# Nanobody substitutions against an Acidianus HSP20-like protein

The target is the ArsA HSP20-like domain-containing protein from Acidianus.

Target sequence: MSYTAIDDPDVDIISTKKYLKVFVDLRGKDLQVDKLLLRADNLHIYIYDPISNMIIKIINLPEIVEPLSLTINQRNDTITLTVKKINY

Starting nanobody, numbered sequentially along the chain: EVQLVESGGGLVQPGGSLRLSCVGSGRTLSDYWMGWYRQAPGQEPEFLARIDDYGSTVYADSVKGRFTISRDLAKSTVYLQMDYLKPEDTAVYYCNAVDIWTFEPAWGQGTQVTVSS

This is the structural model for those sequences.
């Protein structure tokens, strides 16, 4: 029996001309947000929690991006990300 | 698959220092998030430190300021410098690698650290 994950209400994605801006609200999740590690591929952002040693979130991106352009701001219990679109 | 071997554990007096090493083989460490964990008997594993593929580090609050993770990619080695050791630091210390592409973990066998007078 499998469990199907629903859409992620903690994540808002805003598309600008050149960038995707991703806002992740982790308030109340019992996480140490400043300890989280992030990595991108062309269509995903992965959030890894080294305390639990688990991927805690996979964010599907609506457009193809350049992973090495990812910038991250981890503040309090929120994460703000900016990543450049490949074709804009 | 990466294989990990820890070394450098031992008996040390309170206030002392130890440097743990973790040698990786099989694959380059640049494809891994490397980390250190410890486990005392009857306890769950405790996260200590991690170094990402860019060299950026994070630490558990319990060891911040006393422990330092580093790596030497040319030697395929990750280090944990432990300073101002306390009896509560007594545990088996494990090196851990997480493949940044598959997220599959690999663990070393552990090295014992005992802090006692």
């Amino acid at each position: 029996m499998s469990y199907t994950a629903i859409d992620d209400p903690d994540v808002d994605i805003i598309s600008t001309k050149k960038y995707l801006k991703v806002f992740v609200d982790l308030r109340g999740k019992d996480l140490q947000v400043d300890k989280l590690l992030l990595r991108a591929d062309n269509l995903h952002i992965y959030i890894y929690d080294p305390i639990s040693n688990m991927i805690i979130k996979i964010i599907n991106l609506p457009e193809i991006v350049e992973p090495l352009s990812l910038t991250i701001n981890q503040r309090n219990d929120t994460i703000t990300l900016t990543v450049k679109k490949i074709n804009y | 698959e990466v294989q990990l071997v820890e070394s450098g554990g031992g008996l040390v007096q309170p206030g002392g220092s130890l440097r743990l090493s973790c040698v990786g083989s099989g694959r380059t460490l640049s494809d891994y998030w490397m980390g250190w964990y410890r486990q005392a008997p009857g306890q769950e594993p405790e996260f200590l430190a991690r170094i990402d593929d860019y060299g950026s580090t994070v630490y558990a609050d319990s060891v911040k300021g006393r422990f330092t993770i580093s790596r030497d990619l040319a030697k395929s080695t990750v280090y944990l410098q432990m300073d101002y050791l306390k009896p509560e630091d007594t545990a088996v210390y494990y090196c851990n690698a997480v493949d940044i592409w598959t997220f599959e973990p690999a663990w070393g066998q552990g090295t014992q650290v005992t802090v006692s007078s």

All structures here are computed, and so is every verdict on whether binding rises, falls or holds; nothing is measured.

## I100→K

Problem: The binder's I100, in CDR3, rests against R39 on a target strand. Predict the outcome of I100→K on complex formation relative to the parent, meaning the best design so far.

Solution: Complex formation is predicted to be disfavoured, and the mutant has no reliable pose. Lysine probably suits this spot poorly because it replaces a branched hydrocarbon with a positive charge beside an arginine. I100 stays.

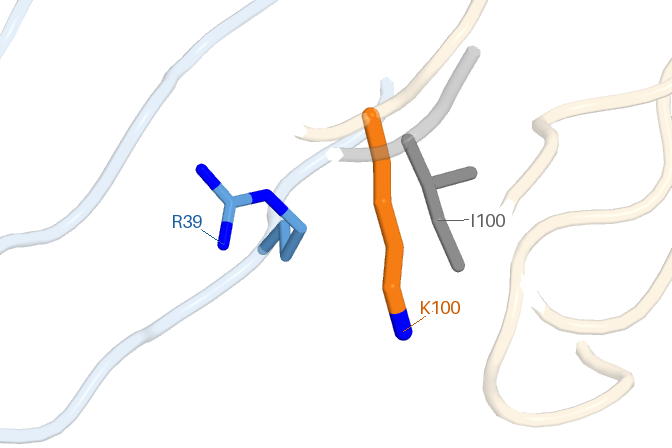
I100→K beside target R39, with the old side chain in gray, the new one in orange and the target's residue in blue. Only one of the repeated predictions is pictured each time, with dashes for its possible hydrogen bonds; the discussion ignores those that don't recur across predictions.

## W33→G

Problem: The binder's W33, in CDR1, lies across the target's L37, R39 and Y48. Is the W33→G mutant worth pursuing for binding?

Solution: No, it is predicted to bind far worse, and it cannot be placed on the target with confidence. Glycine has no side chain, so a broad surface spanning three strand residues presumably disappears, and the loop may also loosen. W33 stays.

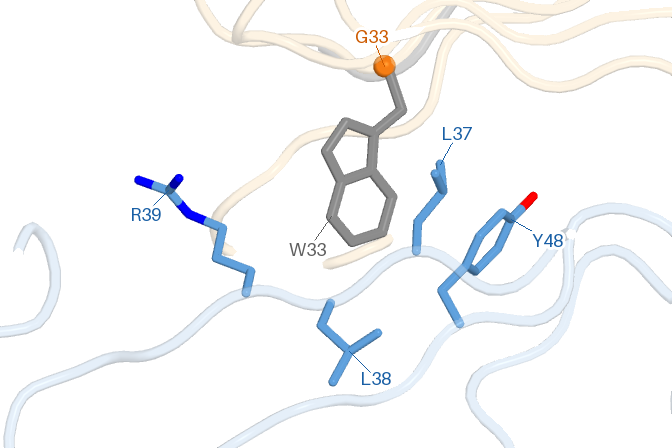
W33→G, overlaid on the parent's pose, with target L37, L38, R39 and Y48.

## I100→V

Problem: Valine is one carbon smaller than the binder's I100, which meets target R39. Is the nanobody a worse binder after I100→V than the parent is?

Solution: Yes, it is predicted to bind worse, and its pose is uncertain. Valine adds no charge, so repulsion cannot explain both losses at this position. Isoleucine's particular reach and shape seem to matter, and it is retained.

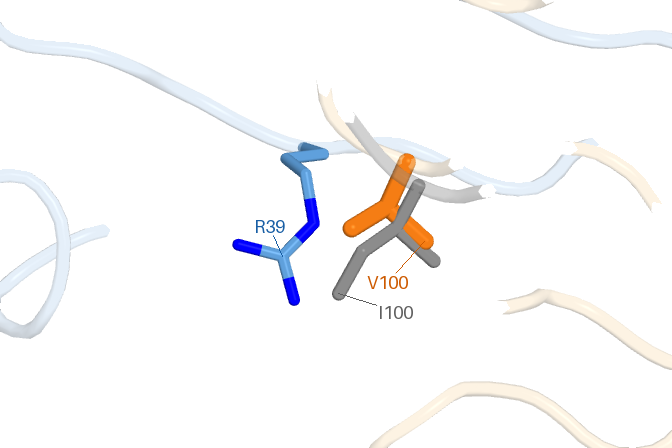
I100→V beside target R39.

## R50→K

Problem: The binder's R50, in CDR2, presses against the target's L37, Y48 and P50 and hydrogen-bonds to Y48. Should R50→K be avoided?

Solution: No, it is predicted to boost binding, and this mutant becomes the parent. Lysine keeps the same partners and the hydrogen bond, so the contacts do not explain the gain. A slimmer side chain may sit more easily on this largely nonpolar patch.

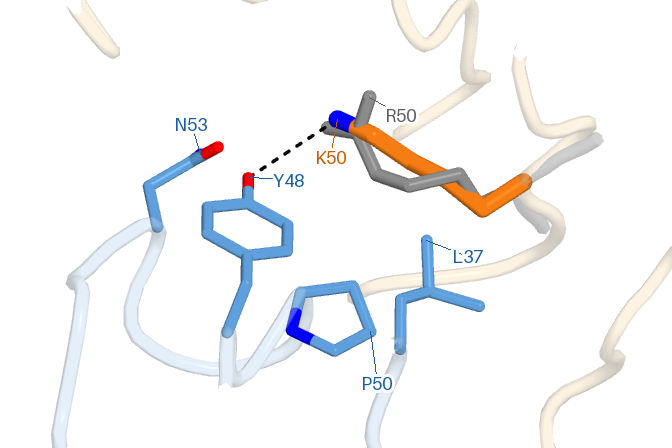
R50→K among target L37, Y48, P50 and N53.

## I100→S + F103→W

Problem: In the binder's CDR3, I100 meets target R39, while F103 rests on target Y46 and I55. Does I100→S + F103→W represent an improvement in binding?

Solution: No, the prediction is a regression, and neither substitution is kept. Tryptophan retains Y46 and I55 and also reaches the target's R39 and Y48, but serine only grazes R39. Losing isoleucine is a plausible cost, given the earlier mutants, though the two effects cannot be separated.

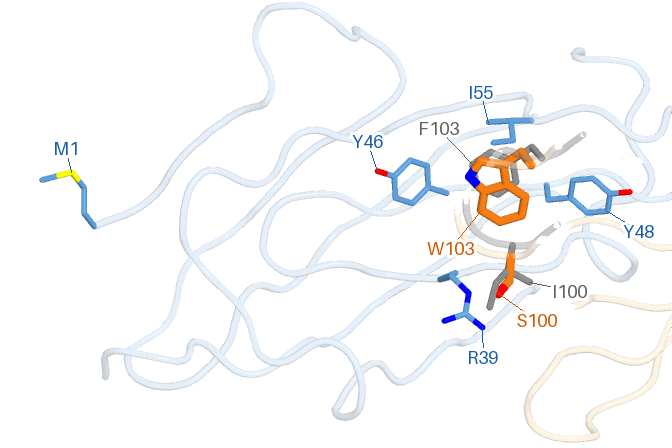
I100→S + F103→W with target M1, R39, Y46, Y48 and I55.

## D53→W

Problem: In the current parent, D53 of CDR2 forms a salt bridge with target R39. Predict the outcome of D53→W on complex formation.

Solution: It is predicted to leave complex formation essentially unaffected, so the parent stands. The salt bridge goes, but the new ring leans on target L68, and the binder's W33 gains a contact with target I55. The added packing may offset the lost charge pair.

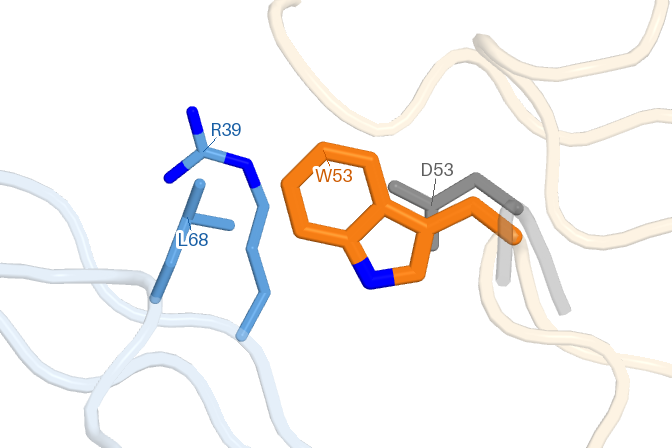
D53→W with target R39 and L68.

## F103→E

Problem: The binder's F103 covers the target's strand residues Y46 and I55. Is the F103→E mutant worth pursuing?

Solution: No, predicted binding is far worse, and no dependable pose emerges. A carboxylate is costly to pull out of water, and it probably makes a poor substitute for a phenyl ring against tyrosine and isoleucine. F103 stays.

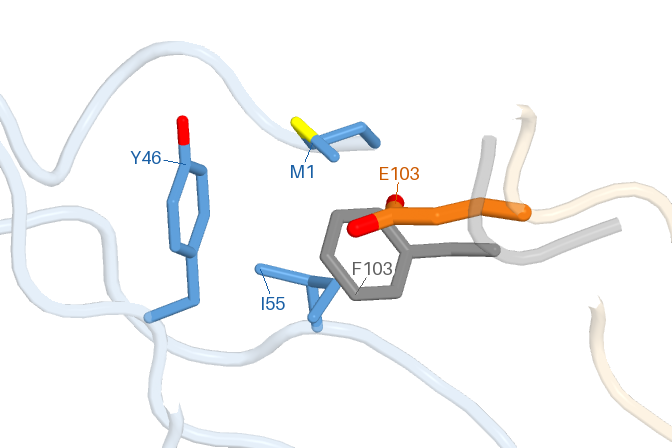
F103→E, overlaid on the parent's pose, with target M1, Y46 and I55.

## Y59→F

Problem: The binder's Y59, in CDR2, hydrogen-bonds through its backbone to K35 in a target helix. Does Y59→F make a worse binder than the parent?

Solution: No, it is expected to bind about the same. Phenylalanine preserves the backbone bond, which suggests that the tyrosine hydroxyl contributes little. The parent is unchanged.

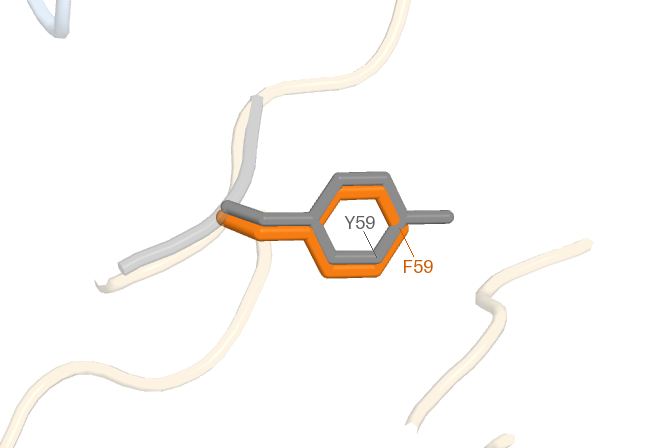
Y59→F, with no target residue near enough to be drawn.

## Y54→W

Problem: The binder's Y54, also in CDR2, lies against target L68. Should Y54→W be avoided?

Solution: Not necessarily; it is predicted to be neutral, and it is not carried forward. Tryptophan rests on the same leucine and finds no further partner, so its extra surface apparently adds little.

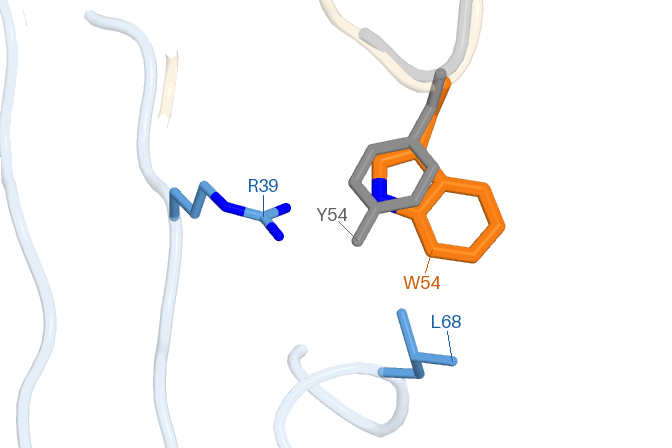
Y54→W with target R39 and L68.

## Y59→R

Problem: Y59→R puts a positive charge on the binder residue whose backbone bonds to target K35. Does this represent an improvement in binding?

Solution: No; predicted binding is neither better nor worse, and the parent stands. The backbone bond survives. The side chain probably stays far enough from the target for its charge to matter little.

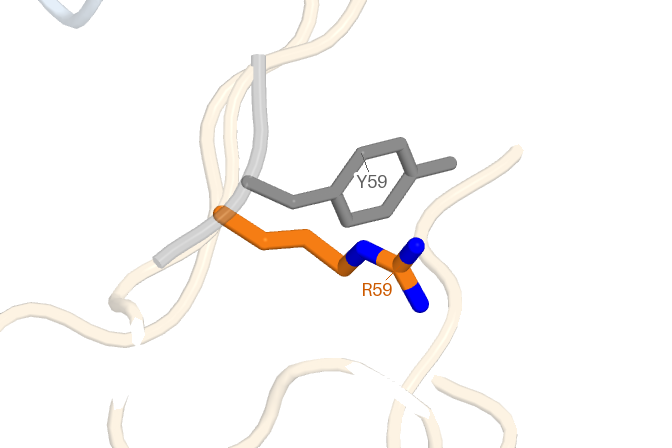
Y59→R, with no target residue close enough to show.

## V58→D

Problem: In this parent, V58 of CDR2 sits against target L37. Predict the outcome of V58→D on complex formation.

Solution: Complex formation is predicted to be strongly disfavoured, and the mutant's position on the target is unresolved. Aspartate likely forces a charge against the leucine, and the target's nearby D34 may repel it as well. V58 stays.

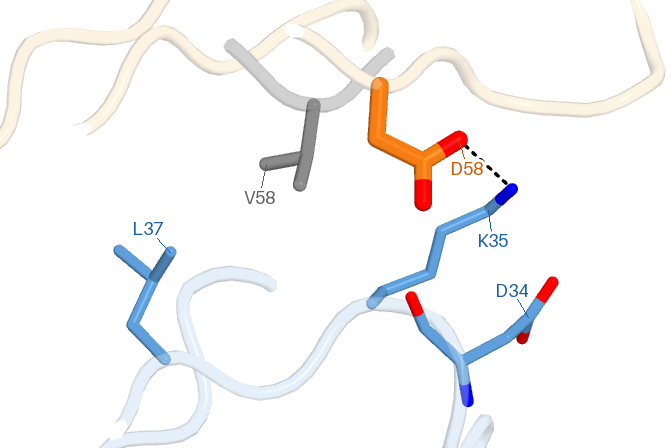
V58→D with target D34, K35 and L37.

## W101→Y

Problem: The binder's W101, in CDR3, lies against target R39. Is the W101→Y mutant worth pursuing?

Solution: Yes, it is predicted to bind better, and it becomes the parent. Tyrosine still meets R39, so the contacts alone do not account for the gain. Both rings can pair with an arginine, and the smaller one may simply fit better.

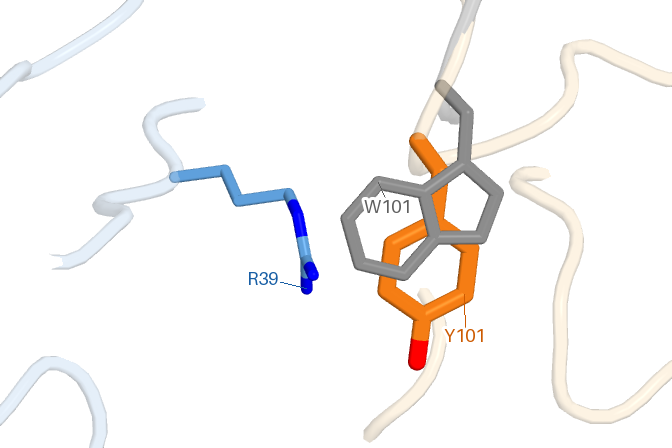
W101→Y beside target R39.

## F103→H

Problem: Histidine offers a smaller, more polar ring where the binder's F103 meets target Y46 and I55. Is the F103→H mutant a worse binder than the parent?

Solution: Yes, it is predicted to bind worse, so F103 is retained. Histidine reaches both residues, but the binder's Y101 loses its contact with target R39. As with glutamate, polarity seems unwelcome here, and phenylalanine may also help position the rest of CDR3.

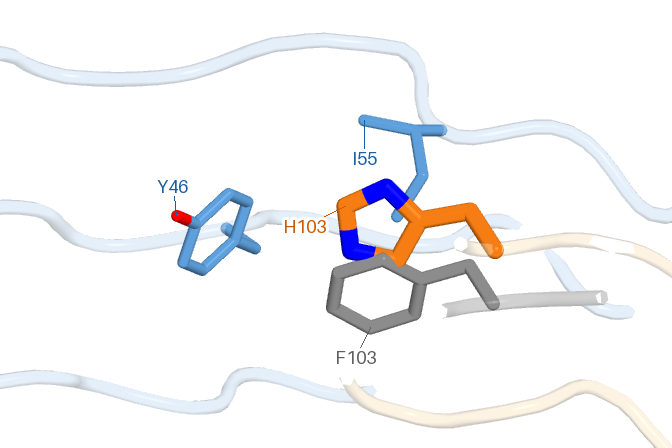
F103→H with target Y46 and I55.

## F103→Y + P105→H

Problem: The binder's F103 rests on target Y46 and I55, while P105, further along CDR3, has no lasting contact with the target. Should F103→Y + P105→H be avoided?

Solution: Yes, predicted binding drops sharply, and both substitutions are discarded. Tyrosine keeps both partners, and histidine touches and hydrogen-bonds to target N53, so the contacts do not explain the drop. The added hydroxyl or the loss of proline's rigidity could be responsible, but neither is tested alone.

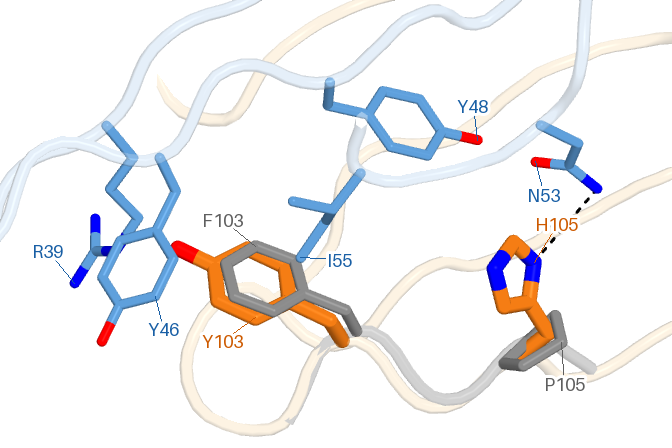
F103→Y + P105→H with target R39, Y46, Y48, N53 and I55.

## Y101→V + F103→L

Problem: The binder's Y101 meets target R39, and its F103 meets target Y46 and I55. Does Y101→V + F103→L, which makes both residues aliphatic, represent an improvement?

Solution: No, it is a predicted regression, and the parent keeps both rings. Leucine still touches Y46 and I55, whereas valine scarcely reaches R39. Reduced cover of the arginine is a plausible cause, although leucine may share the blame.

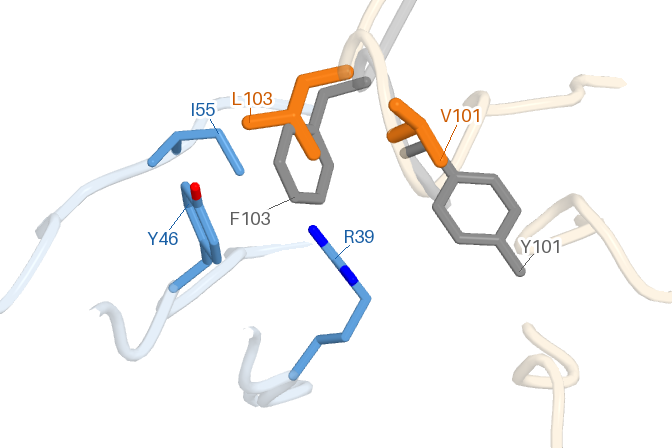
Y101→V + F103→L with target R39, Y46 and I55.

## Y59→I

Problem: Y59→I places a branched side chain on the binder residue whose backbone bonds to target K35. Predict the outcome on complex formation.

Solution: Complex formation is predicted to be about unchanged, and Y59 stays. The bond persists, as it does with phenylalanine and arginine. The target evidently depends on the main chain here rather than the side chain.

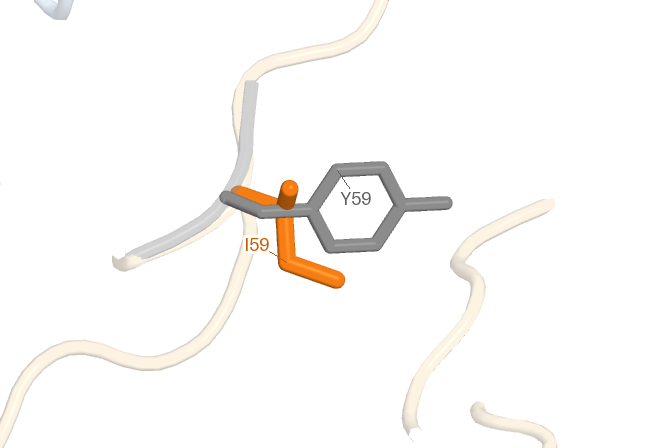
Y59→I, with no target residue within drawing range.

## D52→T + Y54→R

Problem: In the parent's CDR2, D52 has no consistent target contact, and Y54 now only brushes target L68. Is D52→T + Y54→R worth pursuing?

Solution: Yes, the mutant is predicted to bind better, and both substitutions pass into the new parent. Threonine settles against target L37, while arginine only skims L68. Replacing a charge with a small, partly nonpolar group near the leucine could help, but neither substitution can be credited individually.

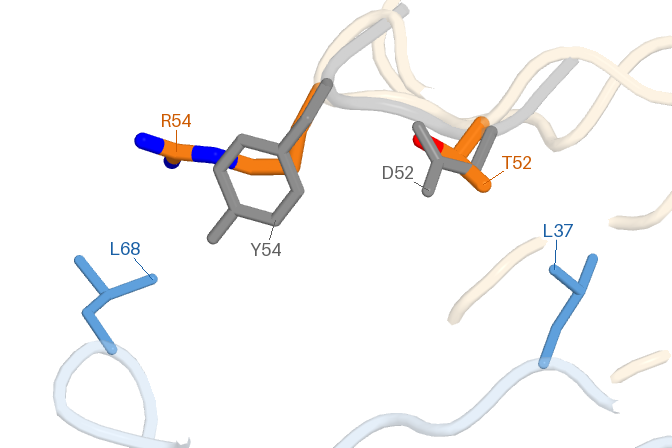
D52→T + Y54→R with target L37 and L68.

## K50→N

Problem: In this parent, the binder's K50 contacts only L37 of the target. Is the nanobody a worse binder after K50→N?

Solution: No, it is predicted to bind better, and the substitution is kept. Asparagine still touches L37, while the binder's T52 loses its contact with that leucine, so added contact is not the explanation. Together with R50→K, the result suggests that this site prefers less bulk, and shedding the charge may help too.

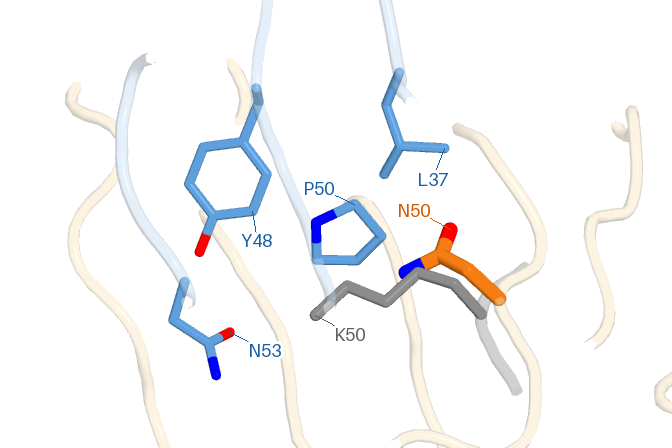
K50→N among target L37, Y48, P50 and N53.

## What the target asks of a binder

The best design carries R50→N + D52→T + Y54→R + W101→Y. It is predicted to bind far better than the starting nanobody, and its interface is modelled with confidence.

Final sequence: EVQLVESGGGLVQPGGSLRLSCVGSGRTLSDYWMGWYRQAPGQEPEFLANITDRGSTVYADSVKGRFTISRDLAKSTVYLQMDYLKPEDTAVYYCNAVDIYTFEPAWGQGTQVTVSS

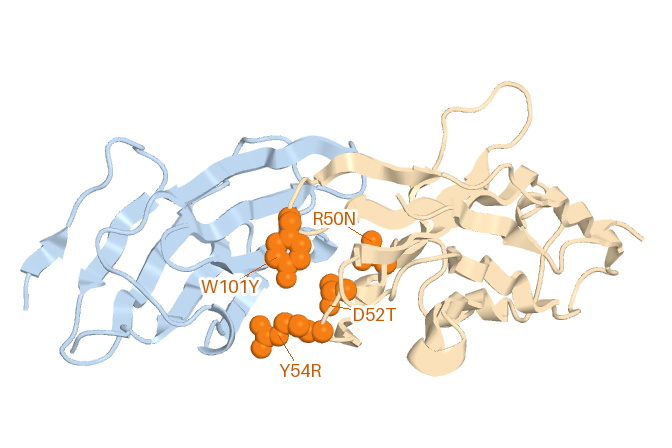
The final complex, with the target in pale blue, the binder in pale orange and the side chains that differ from the start as orange spheres.

The predictions favour aromatic and nonpolar cover for the target's strands. The binder's W33 spans target L37, L38, R39 and Y48, and its F103 covers target Y46 and I55. Target R39 is flanked by the binder's I100, which also bonds to it through the backbone, and by position 101, where tyrosine is preferred to tryptophan.

In CDR2, the predictions favour a short, neutral residue at position 50, against target L37, and valine over aspartate at 58, which now rests on target K35. T52 and R54 are supported only as a pair, with R54 hydrogen-bonding to the backbone of target L68 in the final model. Position 59 bonds to target K35 through its main chain and tolerates varied side chains, while 53 and 54 each accept tryptophan without predicted gain.

Other modelled contacts remain untested by substitution. The binder's Y37 hydrogen-bonds to target N53 and the backbone of P50, its F47 rests on target P50 and I51, and its V98 meets target Y48. Its D61 forms a salt bridge with target K35, although it also lies near the like-charged D34.

The predictions argue against stripping the side chain from the binder's W33, shortening or charging I100, placing an acid at 58, or making 103 polar. They also caution against choosing a mutant for its extra contacts alone, since some that gain contacts are predicted to bind worse.